The binder, an antibody Fv, covered a mostly helical surface of a CoA-binding domain-containing protein from Gammaproteobacteria, along with the loop at the end of the modelled chain.

Target sequence: MQRVLIIGASPKPDRYAYKALKMLQEYGHEVSLLAPNWETINGLPVYRNIADVPEPIDTVTLYVNPSRLGAYIDDLLSLKPRRVIFNPGTESDEAATQLVSQDIEALEACTLVLLRTEQFD

Starting heavy and light chains: VH: EVQLVQSGAEVKKPGASVKVSCKASGYGYDDLDFYWVRQAPGQGLEWIGEIIDTVGYINFNEKFKSRATLTVDTSTSTAYLELSSLRSEDTAVYYCARKGLPGYWGQGTLVTVSS VL: DIQMTQSPSSLSASVGDRVTITCKASQNVRRYVAWFQQKPGKAPKGLIYSASRLESGVPSRFSGSGSGTDFTLTISSLQPEDFATYYCQQKSYSPYTFGQGTKVEIK

Predicted structure:
Amino acid sequence: MQRVLIIGASPKPDRYAYKALKMLQEYGHEVSLLAPNWETINGLPVYRNIADVPEPIDTVTLYVNPSRLGAYIDDLLSLKPRRVIFNPGTESDEAATQLVSQDIEALEACTLVLLRTEQFD
Amino acid sequence: EVQLVQSGAEVKKPGASVKVSCKASGYGYDDLDFYWVRQAPGQGLEWIGEIIDTVGYINFNEKFKSRATLTVDTSTSTAYLELSSLRSEDTAVYYCARKGLPGYWGQGTLVTVSS
Amino acid sequence: DIQMTQSPSSLSASVGDRVTITCKASQNVRRYVAWFQQKPGKAPKGLIYSASRLESGVPSRFSGSGSGTDFTLTISSLQPEDFATYYCQQKSYSPYTFGQGTKVEIK
């Protein structure tokens, strides 16, 4: 069981972030949600700021546009997760370099594929 | 409870094709992510391939890649394995299994290839 | 392909015995090993995933351990319904190969 933070959470069933929430829970992970909108998704609170997210966090999975990632990077570094997953379309070499410099794993992968192939742990 | 129900046994000649179906049903079953395994008589298990319909991902054991096709029909909640250019060594029970948790398995489909 | 070698090939044990089955991978597969139970004439049933995580509905007498190349399935107190063949499978590198199986017979 990991404690996972989804950045870019969505209640919309056709969004990969929502599918990731459901699939992470299916595999027995504890999920925290961050997004600029929504009070709750699937009965879980949605945080606006990383500082409000219950710690510790083992894995952060990103579902935000790279252009918006700059607003989160300092908070991600302070959160000190073990790993950050860059899902397709969220990749940032600059952010990945900063994470690795602080001994945080930066992984470019599809979270849903990692879960379904049992490679997420 | 989720059930995976597979099509019935098949007898084929060498060189023919077979298409095995795997229909998913049950409350709470909302993905069509599967893998396929076969078991020759008296033998162990052999992984054929997987389909993660949720993201459009398909991966095969290279041994089967040129002859196997995995598809899903979302309207009927049915997965299919098609294997072409059959040989006698393809004689086996073919199983579908859900890739998620809980891991549900079909009952198996015996395919016999004999000249 | 990665070879998965199970030991022993078969064993006989009494109800209540602790049973240990090992699986050795020909190269490092990290923690990506699953264990399955198969009874005669039936489909396999998943027991353990990610080396040590119990699937839902599986009795707590089943446990798994290991990482890298050496993996173990343990049945802490063997029950009559545990008569079956057990398979390990690595899921680290395609093709996701199975071990040859271990047949467990109840005395």

Residues are numbered sequentially along each chain. The target's helices presented greasy side chains such as Tyr16, Leu112 and Val113 beside the charged Glu26 and Arg116, while the loop carried Glu118, Gln119 and Asp121. All structures and binding outcomes here were computed, not measured. Each mutant was compared with the baseline, the best design up to that point.

## Mutant 1: heavy D33V and Y57V

Predicted binding after heavy D33V and Y57V was far weaker. Asp33 in CDR-H1 had formed a salt bridge with the target's Arg116, and Tyr57 in CDR-H2 had rested against the target's Val113. Valine offered neither the charge nor the broad ring, and the mutant could not be placed reliably on the target. Either loss might have been responsible, and neither change was kept.

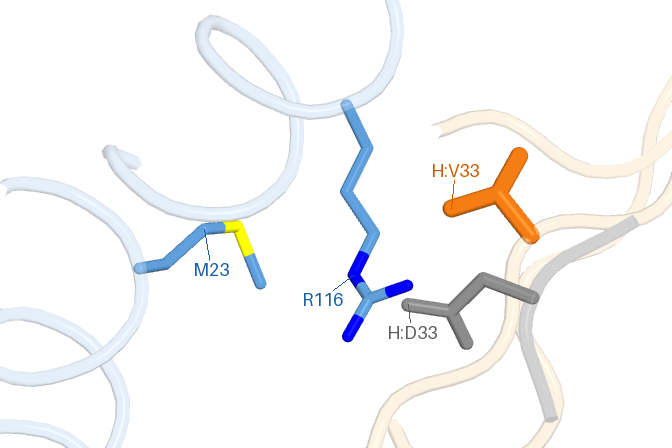
Heavy D33V near Met23 and Arg116, with the old side chain in gray, the new one in orange and target residues in blue. These views use one predicted model apiece and draw its polar contacts as dashes; the text counts only contacts that most of the models share.

## Mutant 2: light Y32N

The modelled interaction with the target benefited from light Y32N. Tyr32 in CDR-L1 had lain against the target's Glu118 and Gln119 and hydrogen-bonded to the backbone of Gln119 and Asp121. Asparagine bonded to the backbone of Glu118 instead, and light Arg53 lost its salt bridge to Asp121. A gain with fewer contacts suggested that a compact polar group fitted this loop better than a ring. This mutant became the baseline.

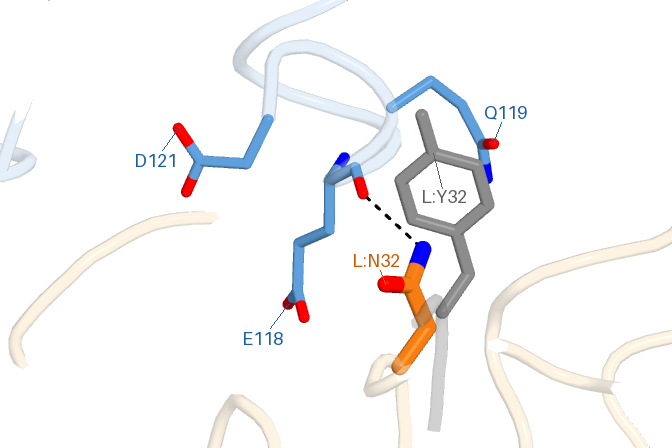
Light Y32N beside the target's Glu118, Gln119 and Asp121.

## Mutant 3: heavy Y57D and light S92A

With heavy Y57D and light S92A, expected binding suffered badly. Tyr57 had covered the target's Val113 and Thr117, and Ser92 in CDR-L3 had bonded through its backbone to the target's Gln119. No dependable complex emerged. Alanine retains those backbone atoms, so a charge against the greasy Val113 was the likelier culprit, though the two were not separated. Both changes were dropped.

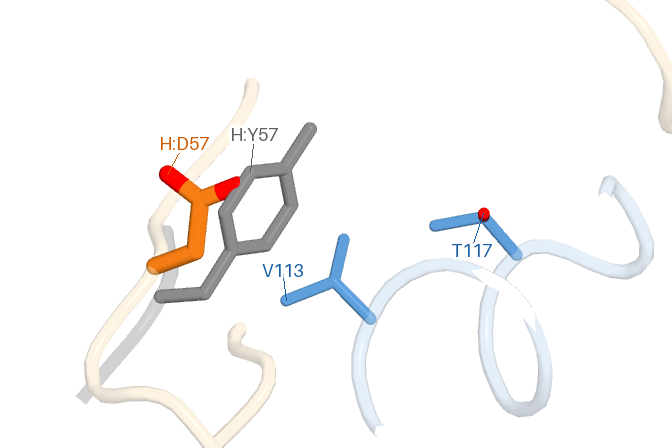
Heavy Y57D laid onto the baseline's pose, with the target's Val113 and Thr117.

## Mutant 4: light K91Q

The change light K91Q left the predicted hold on the target much looser. Lys91 in CDR-L3 had lain along the target's Glu118 and formed a salt bridge with it, while its backbone bonded to Gln119. Glutamine is polar but neutral, and with it the binding position became uncertain. This single change pointed to a need for positive charge opposite Glu118, and Lys91 stayed.

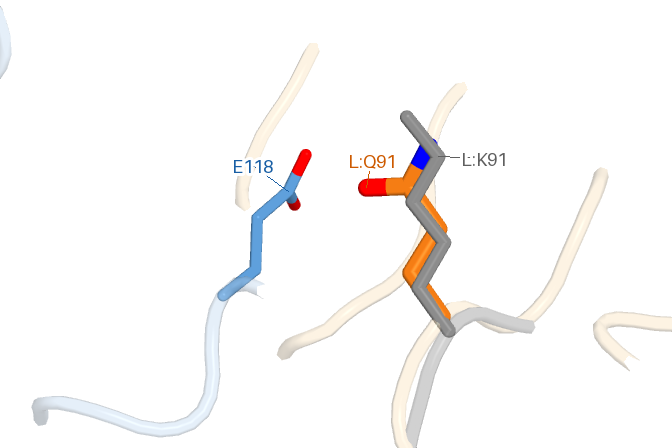
Light K91Q laid onto the baseline's pose, with the target's Glu118.

## Mutant 5: heavy L101F and light S50K

Heavy L101F with light S50K moved predicted binding upward. Leu101 in CDR-H3 had touched the target's Tyr27 and bonded through its backbone to Glu26. Phenylalanine preserved both contacts, and its larger ring also reached Glu118. In CDR-L2, Ser50 had made no lasting contact, whereas lysine lay against Glu118 and hydrogen-bonded to its backbone. Either addition could have helped, and both entered the baseline.

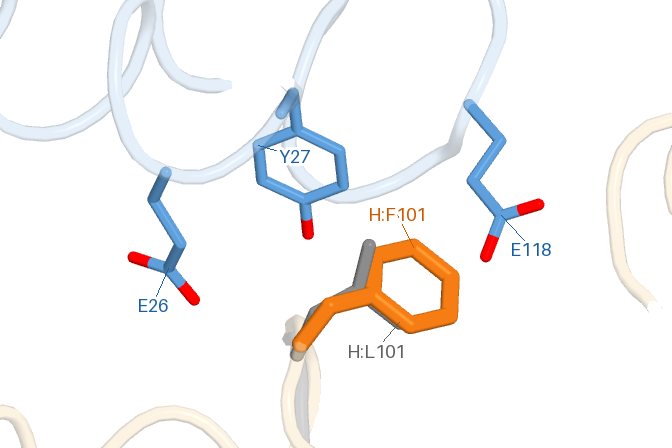
Heavy L101F among the target's Glu26, Tyr27 and Glu118.

## Mutant 6: heavy V55I and light R30S

With heavy V55I and light R30S in place, modelled binding was far weaker than for the baseline. Val55 in CDR-H2 had nestled against the target's Tyr16 and Leu112, while Arg30 in CDR-L1 only grazed Gln119. The mutant found no convincing position. Isoleucine may have crowded a snug site, or losing arginine may have reduced attraction to the acidic loop. The pair was discarded.

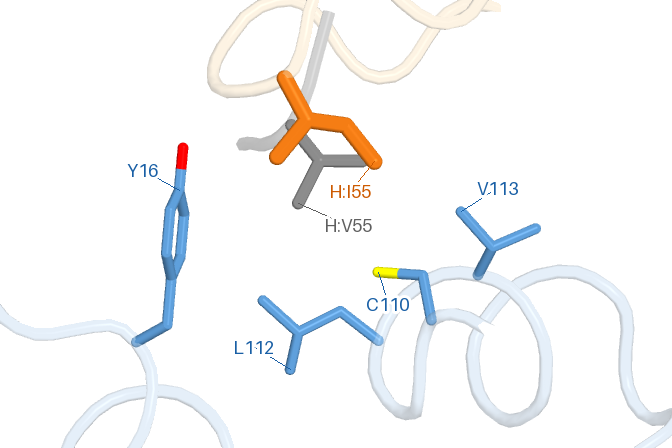
Heavy V55I laid onto the baseline's pose, with the target's Tyr16, Cys110, Leu112 and Val113.

## Mutant 7: light K50S

Predicted binding after light K50S was about the same. The restored serine gave up lysine's contacts with the target's Glu118 and merely brushed Asp121. Those contacts therefore seemed dispensable, which implied that heavy Phe101 had supplied most of the gain in mutant 5. With no advantage to reverting, the baseline retained Lys50.

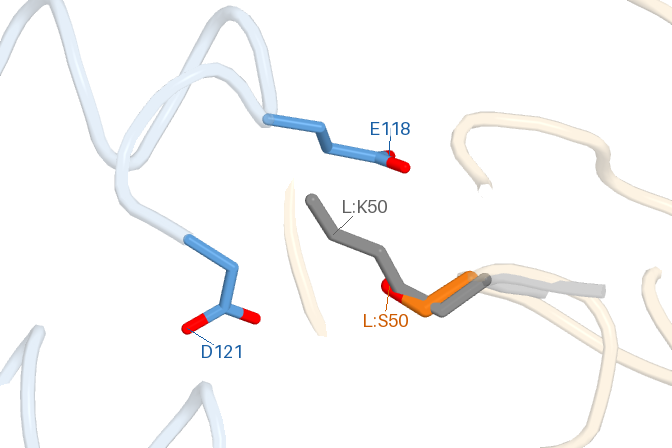
Light K50S near the target's Glu118 and Asp121.

## Mutant 8: heavy Y57F and G100I

The computed interaction suffered greatly from heavy Y57F and G100I. Tyr57 had contacted the target's Val113, and Gly100 in CDR-H3 had made a backbone hydrogen bond to the target's Tyr27. No trustworthy arrangement was found. Phenylalanine removes only a hydroxyl, whereas isoleucine adds bulk and restricts the backbone, so the glycine change was the stronger suspect, though untested alone. Neither was adopted.

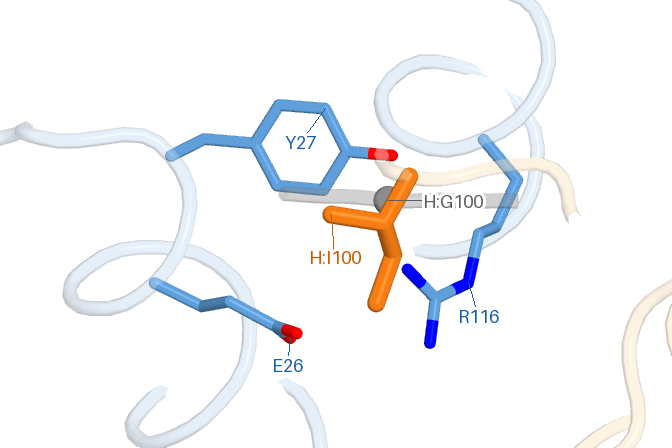
Heavy G100I near the target's Glu26, Tyr27 and Arg116.

## Mutant 9: heavy I52P and light Y96T

With heavy I52P and light Y96T, predicted binding fell sharply. Ile52 in CDR-H2 had pressed against the target's Arg116, and Tyr96 in CDR-L3 had only skimmed Thr117 and Gln119. The mutant's placement was unresolved. Proline may have removed useful packing or distorted the loop, and the tyrosine may have supported the antibody's own structure. The baseline stood.

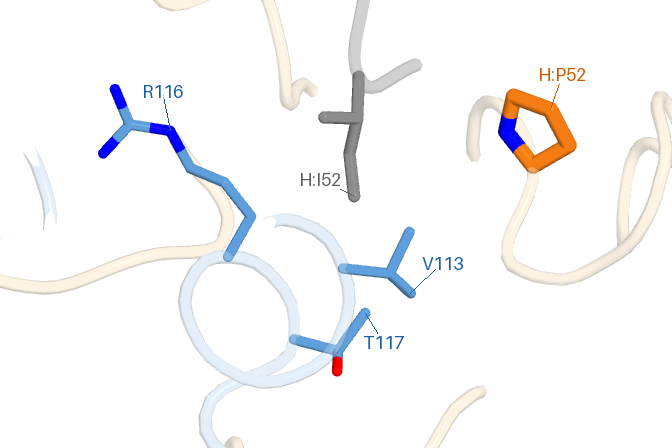
Heavy I52P laid onto the baseline's pose, with the target's Val113, Arg116 and Thr117.

## Mutant 10: light N32Y

The reversion light N32Y made the modelled hold much looser. Asparagine's bond to the backbone of the target's Glu118 gave way to ring contacts with Glu118 and Asp121 and a bond to the Asp121 backbone. Light Lys50 also lost its contacts with Glu118, although mutant 7 suggested that this alone would cost little. The ring probably fitted the loop less well, and Asn32 remained.

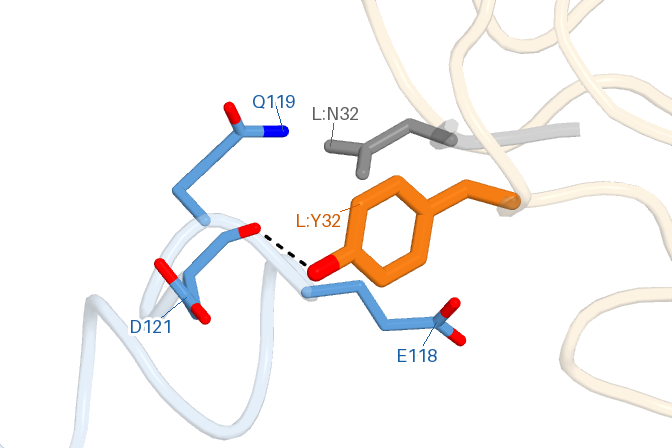
Light N32Y beside the target's Glu118, Gln119 and Asp121.

## Mutant 11: heavy R98P and F101T

Heavy R98P with F101T sent predicted binding steeply downward. Arg98 in CDR-H3 had formed a salt bridge with the target's Glu26, while sitting near the like-charged Arg116. Phe101 had spanned the target's Tyr27 and Glu118. The pair removed a charge and a ring and probably constrained the loop, and no credible complex resulted. The blame could not be divided, and both were rejected.

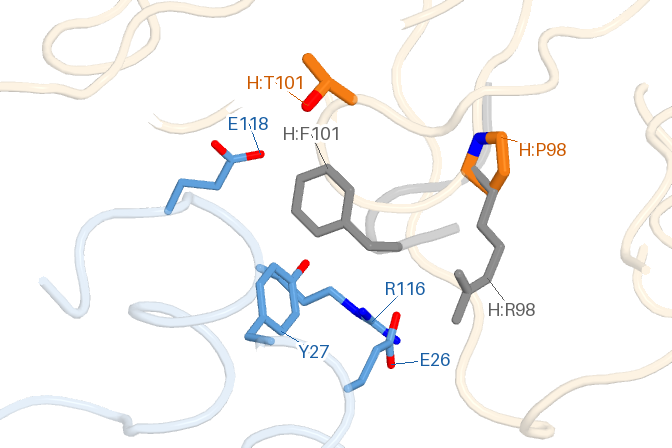
Heavy F101T and R98P laid onto the baseline's pose, with the target's Glu26, Tyr27, Arg116 and Glu118.

## Mutant 12: heavy D33E

With heavy D33E in place, expected binding was far weaker than for the baseline. Asp33 had sat against the target's Arg116 in a salt bridge. Glutamate preserved the charge and added just one methylene, yet the mutant could not be positioned with confidence. Together with the valine in mutant 1, this suggested that the site called for a short acid in particular. Asp33 was retained.

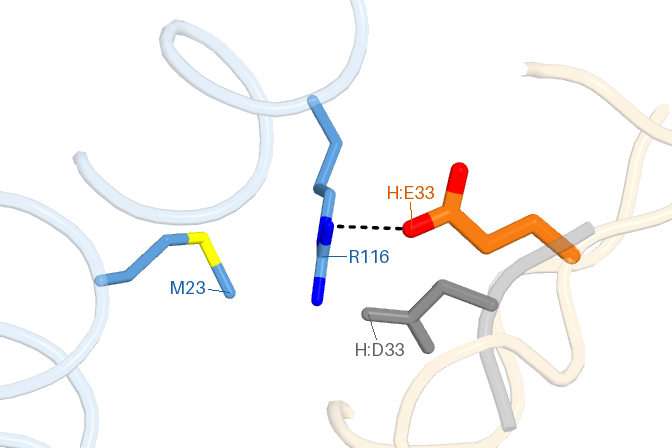
Heavy D33E near the target's Met23 and Arg116.

## Mutant 13: heavy I52T

Predicted binding after heavy I52T was much weaker. Threonine still touched the target's Arg116, as isoleucine had, and heavy Tyr57 even gained a contact with Thr117, so the contacts did not explain the drop. The smaller, more polar residue may have covered the arginine's hydrocarbon stem less well, a reading also consistent with the earlier proline. Ile52 stayed.

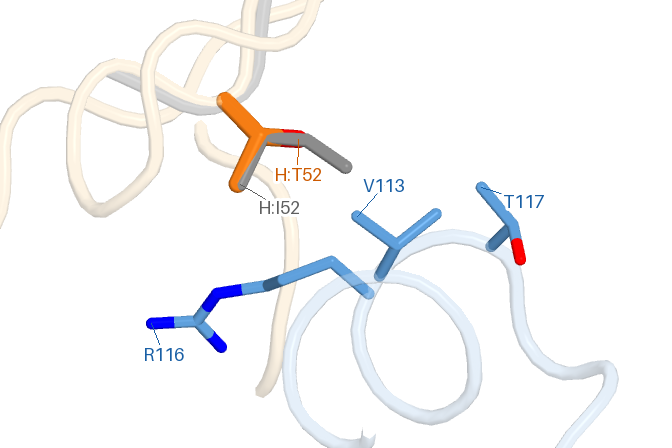
Heavy I52T near the target's Val113, Arg116 and Thr117.

## Mutant 14: heavy D31S and light S92V

The modelled interaction suffered with heavy D31S and light S92V. Asp31 in CDR-H1 had formed a salt bridge with the target's Arg116, despite lying near the like-charged Glu26. Serine relieved that repulsion but offered Arg116 only a hydrogen bond. Light Val92 made a backbone bond to Gln119, which serine had just grazed in this baseline, and light Lys50 no longer lay against Glu118. The lost salt bridge was a plausible but unproven cause. Neither change was kept.

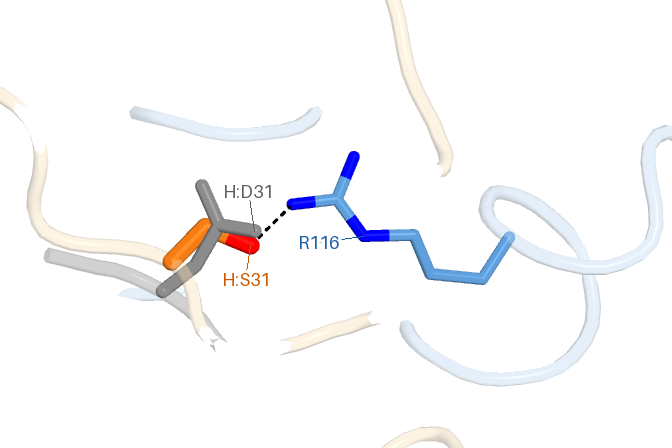
Heavy D31S beside the target's Arg116.

## Mutant 15: heavy T54V and G103K

With heavy T54V and G103K, predicted binding improved. Thr54 in CDR-H2 had only brushed the target's Tyr16, Lys19 and Leu112, whereas valine, with a methyl in place of the hydroxyl, settled against Lys19 and Leu112. Gly103 in CDR-H3 had made no steady contact, and lysine formed a salt bridge with Glu118.

Other CDR-H3 contacts shifted too. Arg98 lost both its salt bridge to the target's Glu26 and its unfavorable closeness to Arg116. Lys99 traded a bond from its backbone to Arg116 for one to Tyr27, and Phe101 gained contact with Glu26. Neither change could be credited alone, and both joined the baseline.

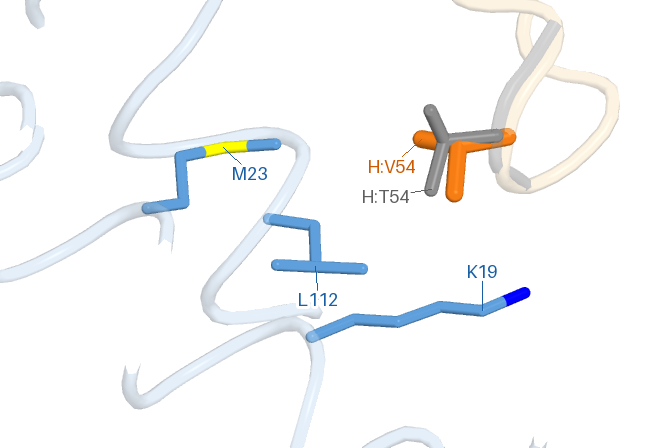
Heavy T54V near the target's Lys19, Met23 and Leu112.

## Mutant 16: light N32Y

On this baseline, light N32Y loosened the predicted hold greatly. Tyrosine again lay against the target's Glu118 and bonded to the backbone of Asp121, while the bonds from light Asn32 and Lys50 to the Glu118 backbone disappeared. The apparent preference for a small polar residue had survived the heavy-chain changes, and asparagine was kept.

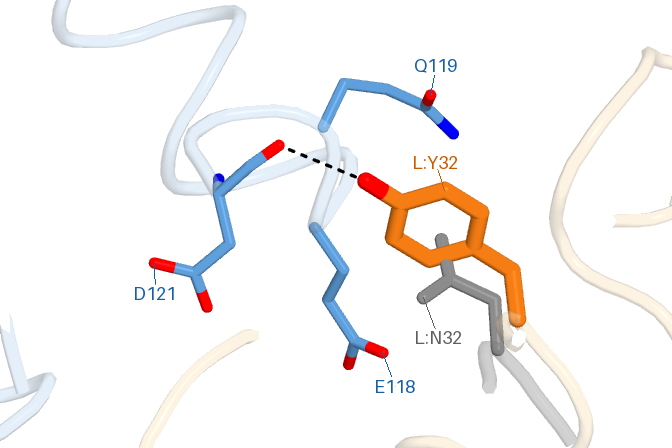
Light N32Y with the target's Glu118, Gln119 and Asp121.

## What the predictions favored

The best design was mutant 15, carrying heavy T54V, L101F and G103K with light Y32N and S50K. It was predicted to bind far better than the start, with moderate confidence in the modelled interface.

Final heavy and light chains: VH: EVQLVQSGAEVKKPGASVKVSCKASGYGYDDLDFYWVRQAPGQGLEWIGEIIDVVGYINFNEKFKSRATLTVDTSTSTAYLELSSLRSEDTAVYYCARKGFPKYWGQGTLVTVSS VL: DIQMTQSPSSLSASVGDRVTITCKASQNVRRNVAWFQQKPGKAPKGLIYKASRLESGVPSRFSGSGSGTDFTLTISSLQPEDFATYYCQQKSYSPYTFGQGTKVEIK

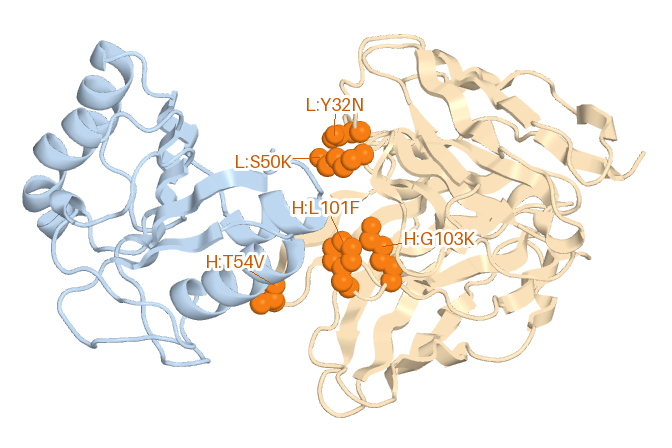
The final complex, with the target in pale blue, the binder in pale orange and side chains that differ from the start as orange spheres.

The predictions favored an interface built around the target's Arg116 and Glu118. Arg116 was best met by a short acid at heavy 33 and hydrophobic isoleucine at heavy 52, probably aided by heavy Asp31. Glu118 called for a positive charge at light 91 and a small hydrogen-bonding residue at light 32. Heavy Lys103 added a salt bridge there, while light Lys50 appeared optional when tested.

Around that core, the models favored an aromatic ring at heavy 101 against the target's Tyr27. The best design also had valines at heavy 54 and 55 over Leu112, tyrosine at heavy 57 over Val113 and glycine at heavy 100, although these were tested only in pairs. The clearest things to avoid were lengthening heavy Asp33, making heavy Ile52 smaller and polar, neutralizing light Lys91 and restoring tyrosine at light 32.